# Side-chain swaps in a nanobody against an Aquirufa PqqD family protein

The target was a PqqD family protein from Aquirufa.

Target sequence: MNYIFNEERVLLTQLGEEGVLYDIQTNEYFTLNETLFIIVDGIKNGLTLTEIGEVLMNQYDIDKELCHQEMTKGIQQLLEKDIISEQKNA

Starting nanobody, numbered sequentially rather than by an antibody scheme: QLQLVETGGGLVKPGGSLRLSCVVSGFALRLYFMAWVRQAPGKELEWVSTISVYLGRTYYEDSVRGRFTISTDNAKNTLYLQMSSLKPEDTAVYYCARGNGRWRYSLEGLDPWGQGTQVTVSS

Structure prediction before any mutation:
């Protein structure tokens, strides 16, 4: 399952270890904690979920299972806000 | 095969500058923490500096803070240590190594390591 960052709708900015998203259509912004920033920025820059998981596991010294749980939760939040979309069909 | 190769060491006068390079192959350094470690003659290994490459956050041992700068060029898969205001006590073999976020201030969890490059600060 591949995801894409909705570049034409949202702008991503890094603030220290966290991030801010600006939704161009609604003129609203959304702050990202460090975990969500890594997920969104990784997707935007074309990292695989495996690579994003490597960053998270190294950043927080967590095992694969906890990393999977956090990534699943984060991706669901990002999908719900239309920050990212599923890319169907290879 | 994971490989880290340090270069840029040499002889330099006190107060001088030197830039060390660590060329990485076998993994993308942008996904990891990277560290510099040194060993002075007859002394134990000493942690020098760490970088969270993805986030760009840097950490320094107190005696080098303000004199040394750790950085990366992700396109070249290369880690750097810019050393300024060098002192005789900075004389050591300098190693680069891959780290993690848990042990960002220590030697713990570093794997793999480079072969080292000699820095000598002397009149």
């Amino acid at each position: 399952m591949n995801y894409i960052f909705n570049e034409e709708r949202v702008l991503l900015t890094q603030l220290g270890e966290e991030g801010v998203l600006y939704d161009i259509q609604t003129n609203e912004y959304f702050t990202l904690n460090e975990t969500l920033f890594i997920i969104v920025d990784g997707i935007k820059n074309g990292l695989t979920l495996t690579e994003i998981g490597e960053v998270l596991m190294n950043q927080y010294d967590i095992d694969k299972e906890l990393c999977h749980q956090e990534m699943t939760k984060g991706i669901q939040q990002l999908l719900e806000k239309d920050i990212i979309s599923e890319q169907k069909n290879a | 095969q994971l490989q880290l190769v340090e270069t840029g060491g040499g002889l330099v006068k006190p107060g001088g500058s030197l830039r060390l390079s660590c060329v990485v192959s076998g993994f993308a350094l942008r996904l990891y923490f990277m560290a510099w470690v040194r060993q002075a003659p007859g002394k134990e290994l000493e942690w020098v500096s760490t970088i969270s490459v993805y986030l760009g956050r840097t950490y320094y041992e107190d005696s080098v803070r303000g004199r040394f700068t750790i950085s990366t060029d992700n396109a070249k898969n290369t880690l750097y240590l810019q050393m300024s205001s060098l002192k005789p006590e900075d004389t050591a073999v300098y190693y680069c190594a891959r780290g993690n976020g848990r042990w960002r201030y220590s030697l713990e969890g570093l794997d793999p390591w480079g072969q080292g490059t000699q820095v000598t600060v002397s009149s």

All structures and effects on binding described here were predicted by computation, not measured.

## Trial 1: G99V

Relative to the starting nanobody, G99V greatly weakened the predicted association with the target. Binder G99, in CDR3, had only grazed target N58, and the valine variant could not be placed on the target with confidence. The loop may need glycine's small size or backbone freedom here. The parent sequence, meaning the best design so far, stayed unchanged.

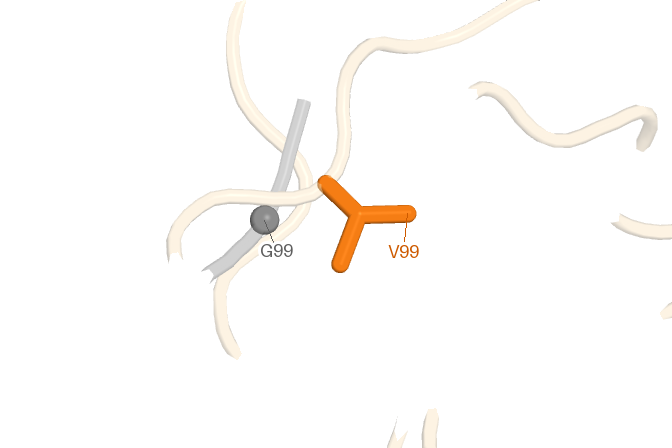
G99V, with the old residue in gray and the new in orange; target residues, blue in close-ups, are too distant to appear here. Here and below, any dashes link polar atoms that lie close in one sampled model; a bond that most other predictions lack is treated as absent in the text.

## Trial 2: R102H

With R102H swapped in, the nanobody was predicted to be a much weaker binder. In CDR3, R102 had rested against target D61 and formed a salt bridge with it. Histidine gave no reliable binding geometry, plausibly because it is shorter and mostly uncharged, and the swap was dropped.

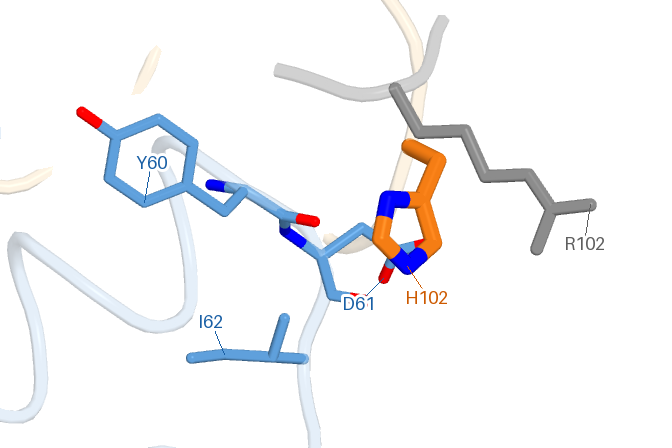
R102H laid onto the parent's pose, beside target Y60, D61 and I62.

## Trial 3: R102N

When introduced into the parent sequence, R102N impaired predicted binding. Again no dependable complex emerged. Asparagine can form hydrogen bonds but cannot replace the salt bridge to target D61, so both swaps suggested that this position needs reach and positive charge. R102 stayed.

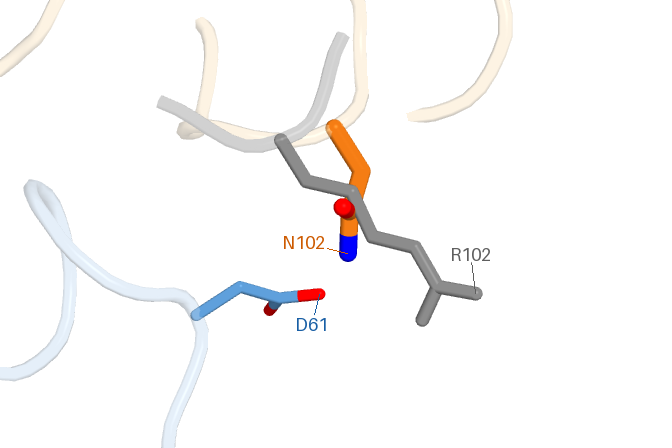
R102N laid onto the parent's pose, beside target D61.

## Trial 4: G101Y

Compared with the parent sequence, G101Y sharply weakened the modelled association. The backbone of G101, in CDR3, had made a hydrogen bond to the backbone of target N58. The variant's placement was uncertain, so its contacts offered no explanation, though a large aromatic ring may not fit where two main chains meet. Tyrosine was rejected.

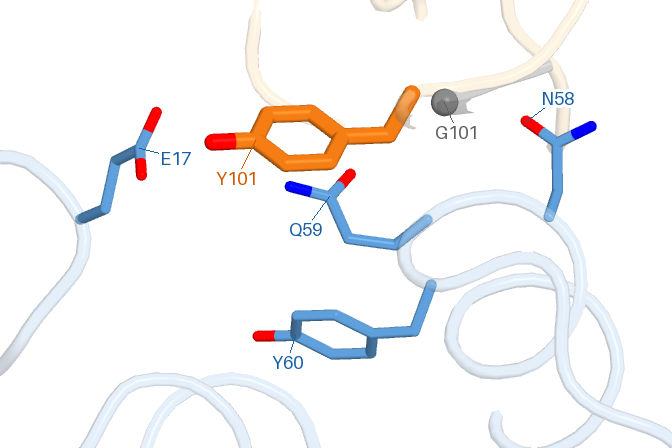
G101Y with target E17, N58, Q59 and Y60.

## Trial 5: S52D

Swapping in S52D produced a stronger predicted binder. This CDR2 residue formed a hydrogen bond to target Q59 both before and after, so no new partner accounted for the gain. Aspartate reaches farther than serine and may accept a bond from the glutamine amide with better geometry. S52D became part of the parent sequence.

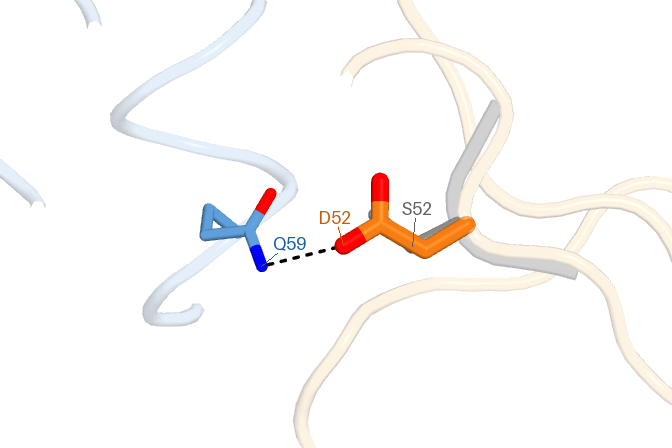
S52D with target Q59.

## Trial 6: R57K

In the new parent sequence, R57K had little effect on predicted binding. R57, in CDR2, had formed salt bridges with target E17 and E34. Lysine made neither but still lay against E17, which binder L55 now touched as well. The bridges appeared to add little, as is common for charge pairs exposed to water. The swap was not kept.

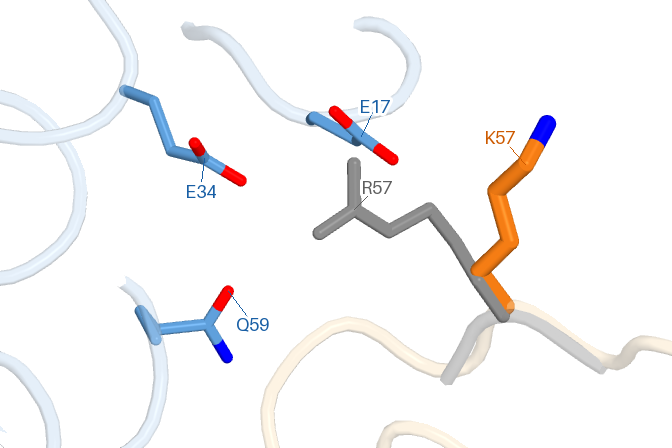
R57K with target E17, E34 and Q59.

## Trial 7: R57H

Relative to the parent sequence, R57H left the computed association about the same. Histidine gave up arginine's contacts with target E17 and E34 and settled against target G16, while binder L55 lost its contact with target E34. This tolerance suggested that a positive charge mattered much less at binder position 57 than at 102. R57 remained.

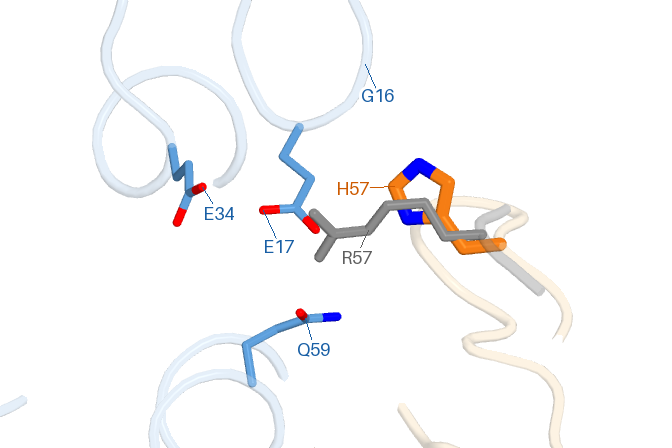
R57H with target G16, E17, E34 and Q59.

## Trial 8: G101V

With G101V swapped in, the nanobody was predicted to bind more strongly. Valine preserved the backbone hydrogen bond to target N58 and added packing against target Q59, Y60 and D61. Binder L55 also gained contact with target Q59, and binder N100 with target N58. A compact branched side chain seemed to fill space that glycine left empty and that was too tight for tyrosine. G101V joined S52D in the parent sequence.

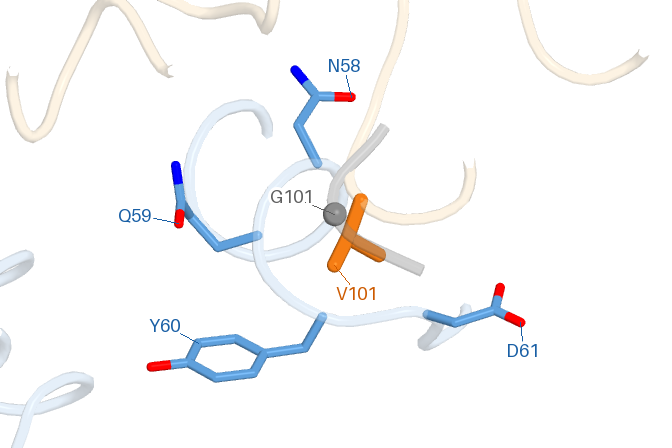
G101V with target N58, Q59, Y60 and D61.

## Trial 9: R30F

Introducing R30F severely impaired predicted binding. R30, in CDR1, had only brushed target L47, yet the phenylalanine variant had no trustworthy placement on the target. So slight a contact did not explain the loss, although arginine's charge may have complemented the acidic target surface nearby. The swap was discarded.

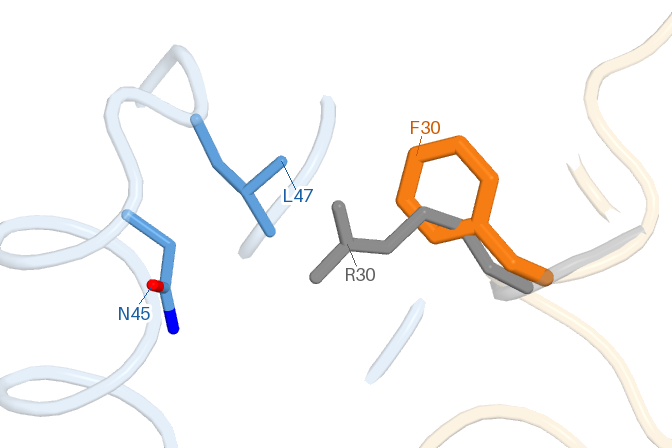
R30F with target N45 and L47.

## Trial 10: Y54V

Against the parent sequence, Y54V greatly weakened the predicted association. Y54, in CDR2, had packed against target I38, D41, L47 and V55, with hydrogen bonds to D41 and the backbone of G42. Valine retained only the contacts with I38 and V55.

The changes spread to CDR1, where binder L31 gained contact with target L47 but lost its backbone bond to target N58, and binder Y32 parted from target E54. Tyrosine probably suited this site because its ring covered nonpolar surface while its hydroxyl reached polar partners. Y54 was retained.

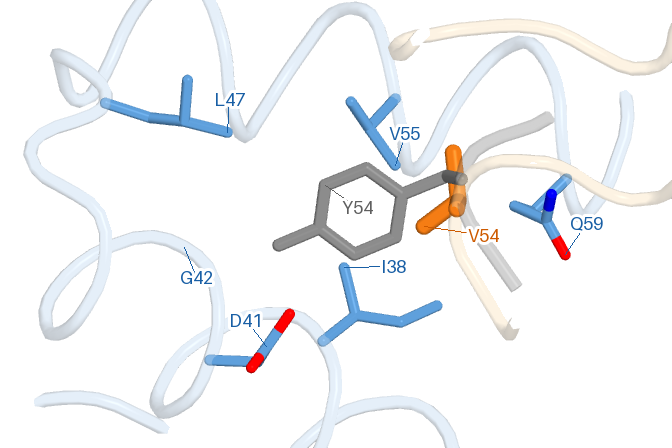
Y54V with target I38, D41, G42, L47, V55 and Q59.

## Trial 11: A28K

With A28K swapped in, the nanobody was expected to bind much like the parent sequence. A28, in CDR1, had no consistent contact with the target, whereas lysine reached target E51 and formed a salt bridge. The cost of ordering a flexible side chain and removing water from the charges may have cancelled the attraction. The swap was not carried forward.

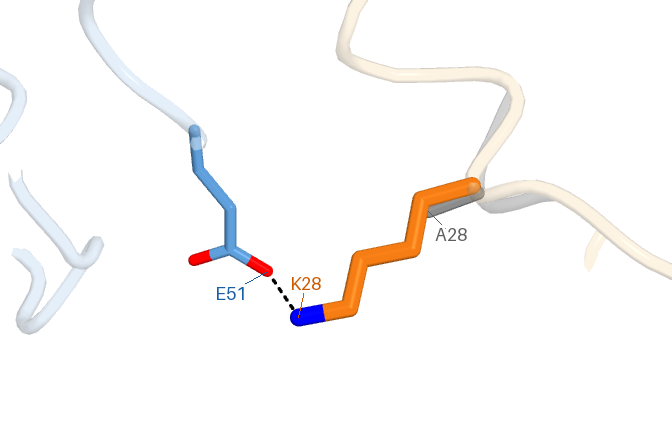
A28K with target E51.

## Trial 12: R57K

Introduced into a parent sequence that now carried V101, R57K again had no clear effect on predicted binding. This time lysine kept the packing and salt bridge with target E17, losing only the bridge to target E34. Its similar showing with and without the E17 bridge supported the view that this position was permissive. The parent kept R57.

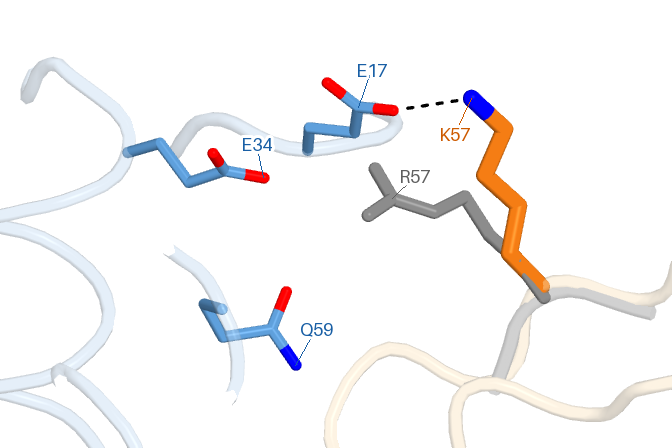
R57K in the V101 background, with target E17, E34 and Q59.

## Trial 13: L31F

Relative to the parent sequence, L31F weakened the modelled association by a wide margin. L31, in CDR1, had nestled against E51, E54 and V55 on a target helix. Phenylalanine kept the backbone hydrogen bond to target N58 but traded target E54 for L47, and binder Y54 lost its bond to the backbone of target G42. The larger ring may have disturbed the seating of that tyrosine. Leucine stayed.

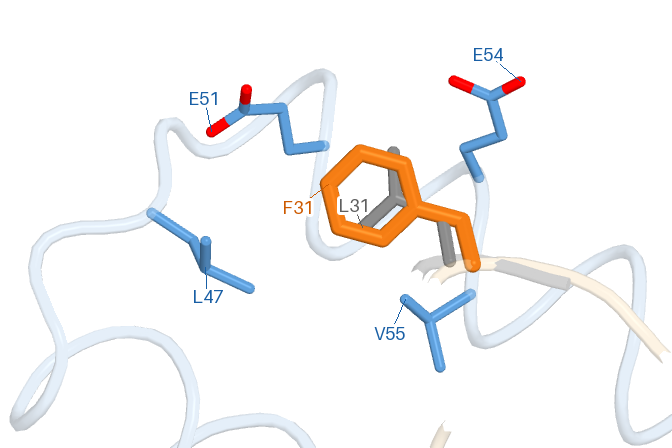
L31F with target L47, E51, E54 and V55.

## Trial 14: D52F

Swapping in D52F gave a weaker predicted binder. Phenylalanine leaned on target Q59 but could not reproduce aspartate's hydrogen bond. Binder Y54 exchanged its bond to target D41 for one to the backbone of target I38, and binder N100 gained a bond to target D61. Binder Y32 lost contact with target E54, and binder R57 its bridge to target E17. Bulk here apparently cost a useful polar contact and shifted the surrounding interface, and the swap was dropped.

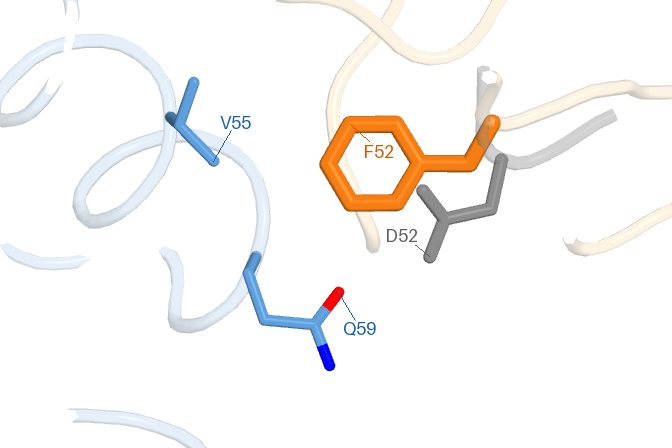
D52F with target V55 and Q59.

## Trial 15: D52N

When introduced into the parent sequence, D52N left predicted binding essentially unchanged. Asparagine, similar in shape to aspartate but neutral, maintained the hydrogen bond to target Q59. The earlier gain over serine therefore probably owed more to length and bonding geometry than to negative charge. D52 remained in place.

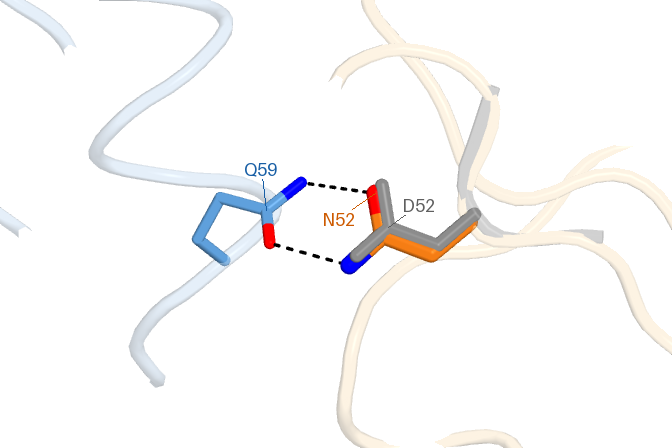
D52N with target Q59.

## Trial 16: N100L

Compared with the parent sequence, N100L greatly weakened the computed association. N100, in CDR3, had sat against target N58, which leucine scarcely reached. Its binder neighbor V101 lost both the backbone bond to N58 and the packing against target Q59 and Y60. Asparagine may have supported the loop shape that presented V101 to the target, and it was kept.

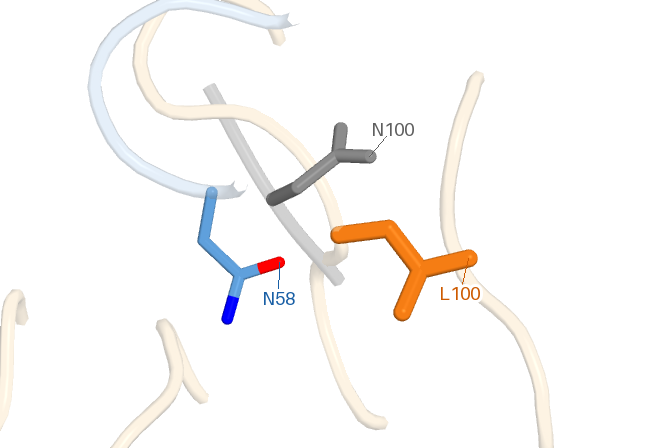
N100L with target N58.

## Trial 17: L31N

With L31N swapped in, the nanobody ended up a far weaker predicted binder. Leucine had covered target E51, E54 and V55 and bonded through its backbone to target N58, but the asparagine variant found no convincing docked position. Together with L31F, this suggested a site that needs a nonpolar side chain of moderate size. The parent sequence was unchanged.

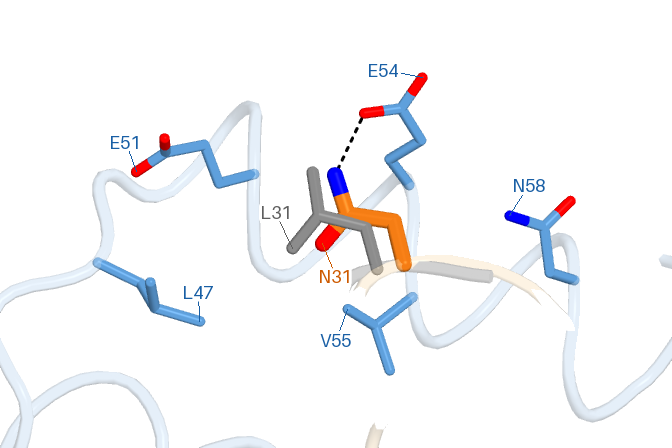
L31N with target L47, E51, E54, V55 and N58.

## Trial 18: W103S

When introduced into the parent sequence, W103S improved predicted binding. Neither tryptophan nor serine at this CDR3 position made a persistent target contact, and the one new interaction was between binder F33 and target N58. The contacts left the cause unclear, though removing a bulky ring may have let the loops settle more favorably. The swap was kept.

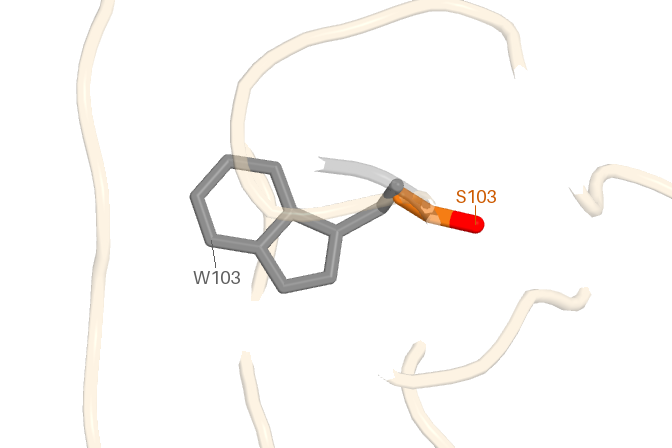
W103S, with no target residue near enough to be shown.

## The final design and what the predictions favor

The best design combined S52D+G101V+W103S and was predicted to bind far better than the starting nanobody.

Final sequence: QLQLVETGGGLVKPGGSLRLSCVVSGFALRLYFMAWVRQAPGKELEWVSTIDVYLGRTYYEDSVRGRFTISTDNAKNTLYLQMSSLKPEDTAVYYCARGNVRSRYSLEGLDPWGQGTQVTVSS

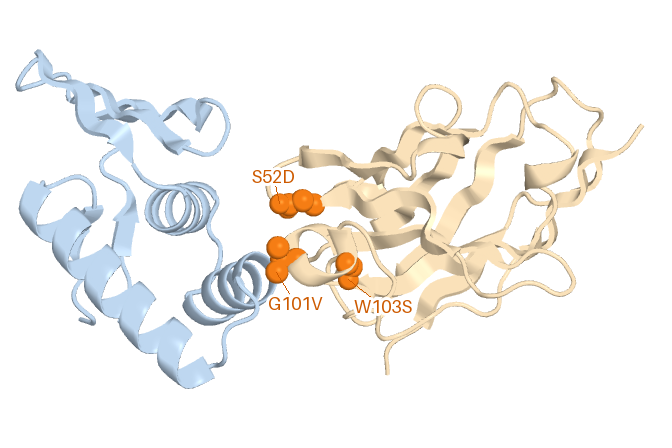
The final complex, with the target in pale blue, the binder in pale orange and the side chains of binder D52, V101 and S103 as orange spheres.

The predictions favor a binder that grips the target stretch from N58 to D61. In CDR3, this means asparagine at 100 against target N58, a compact valine at 101 that adds packing to a backbone hydrogen bond, and arginine at 102 paired with target D61. Small residues on either side, G99 and S103, are preferred. Binder position 52 completes the grip with aspartate or asparagine bonded to target Q59.

Against the target's helices, the predictions favor tyrosine at binder position 54, for both packing and hydrogen bonds, and leucine at 31. They also favor keeping binder R30, which formed a salt bridge with target E51 in the final complex. Salt bridges from binder positions 28 and 57 appear optional.

The swaps to avoid, on these predictions, are aromatic rings at binder positions 30, 31, 52 and 101, a polar residue at 31, shorter side chains at 54 and 102, and branched nonpolar residues at 99 and 100.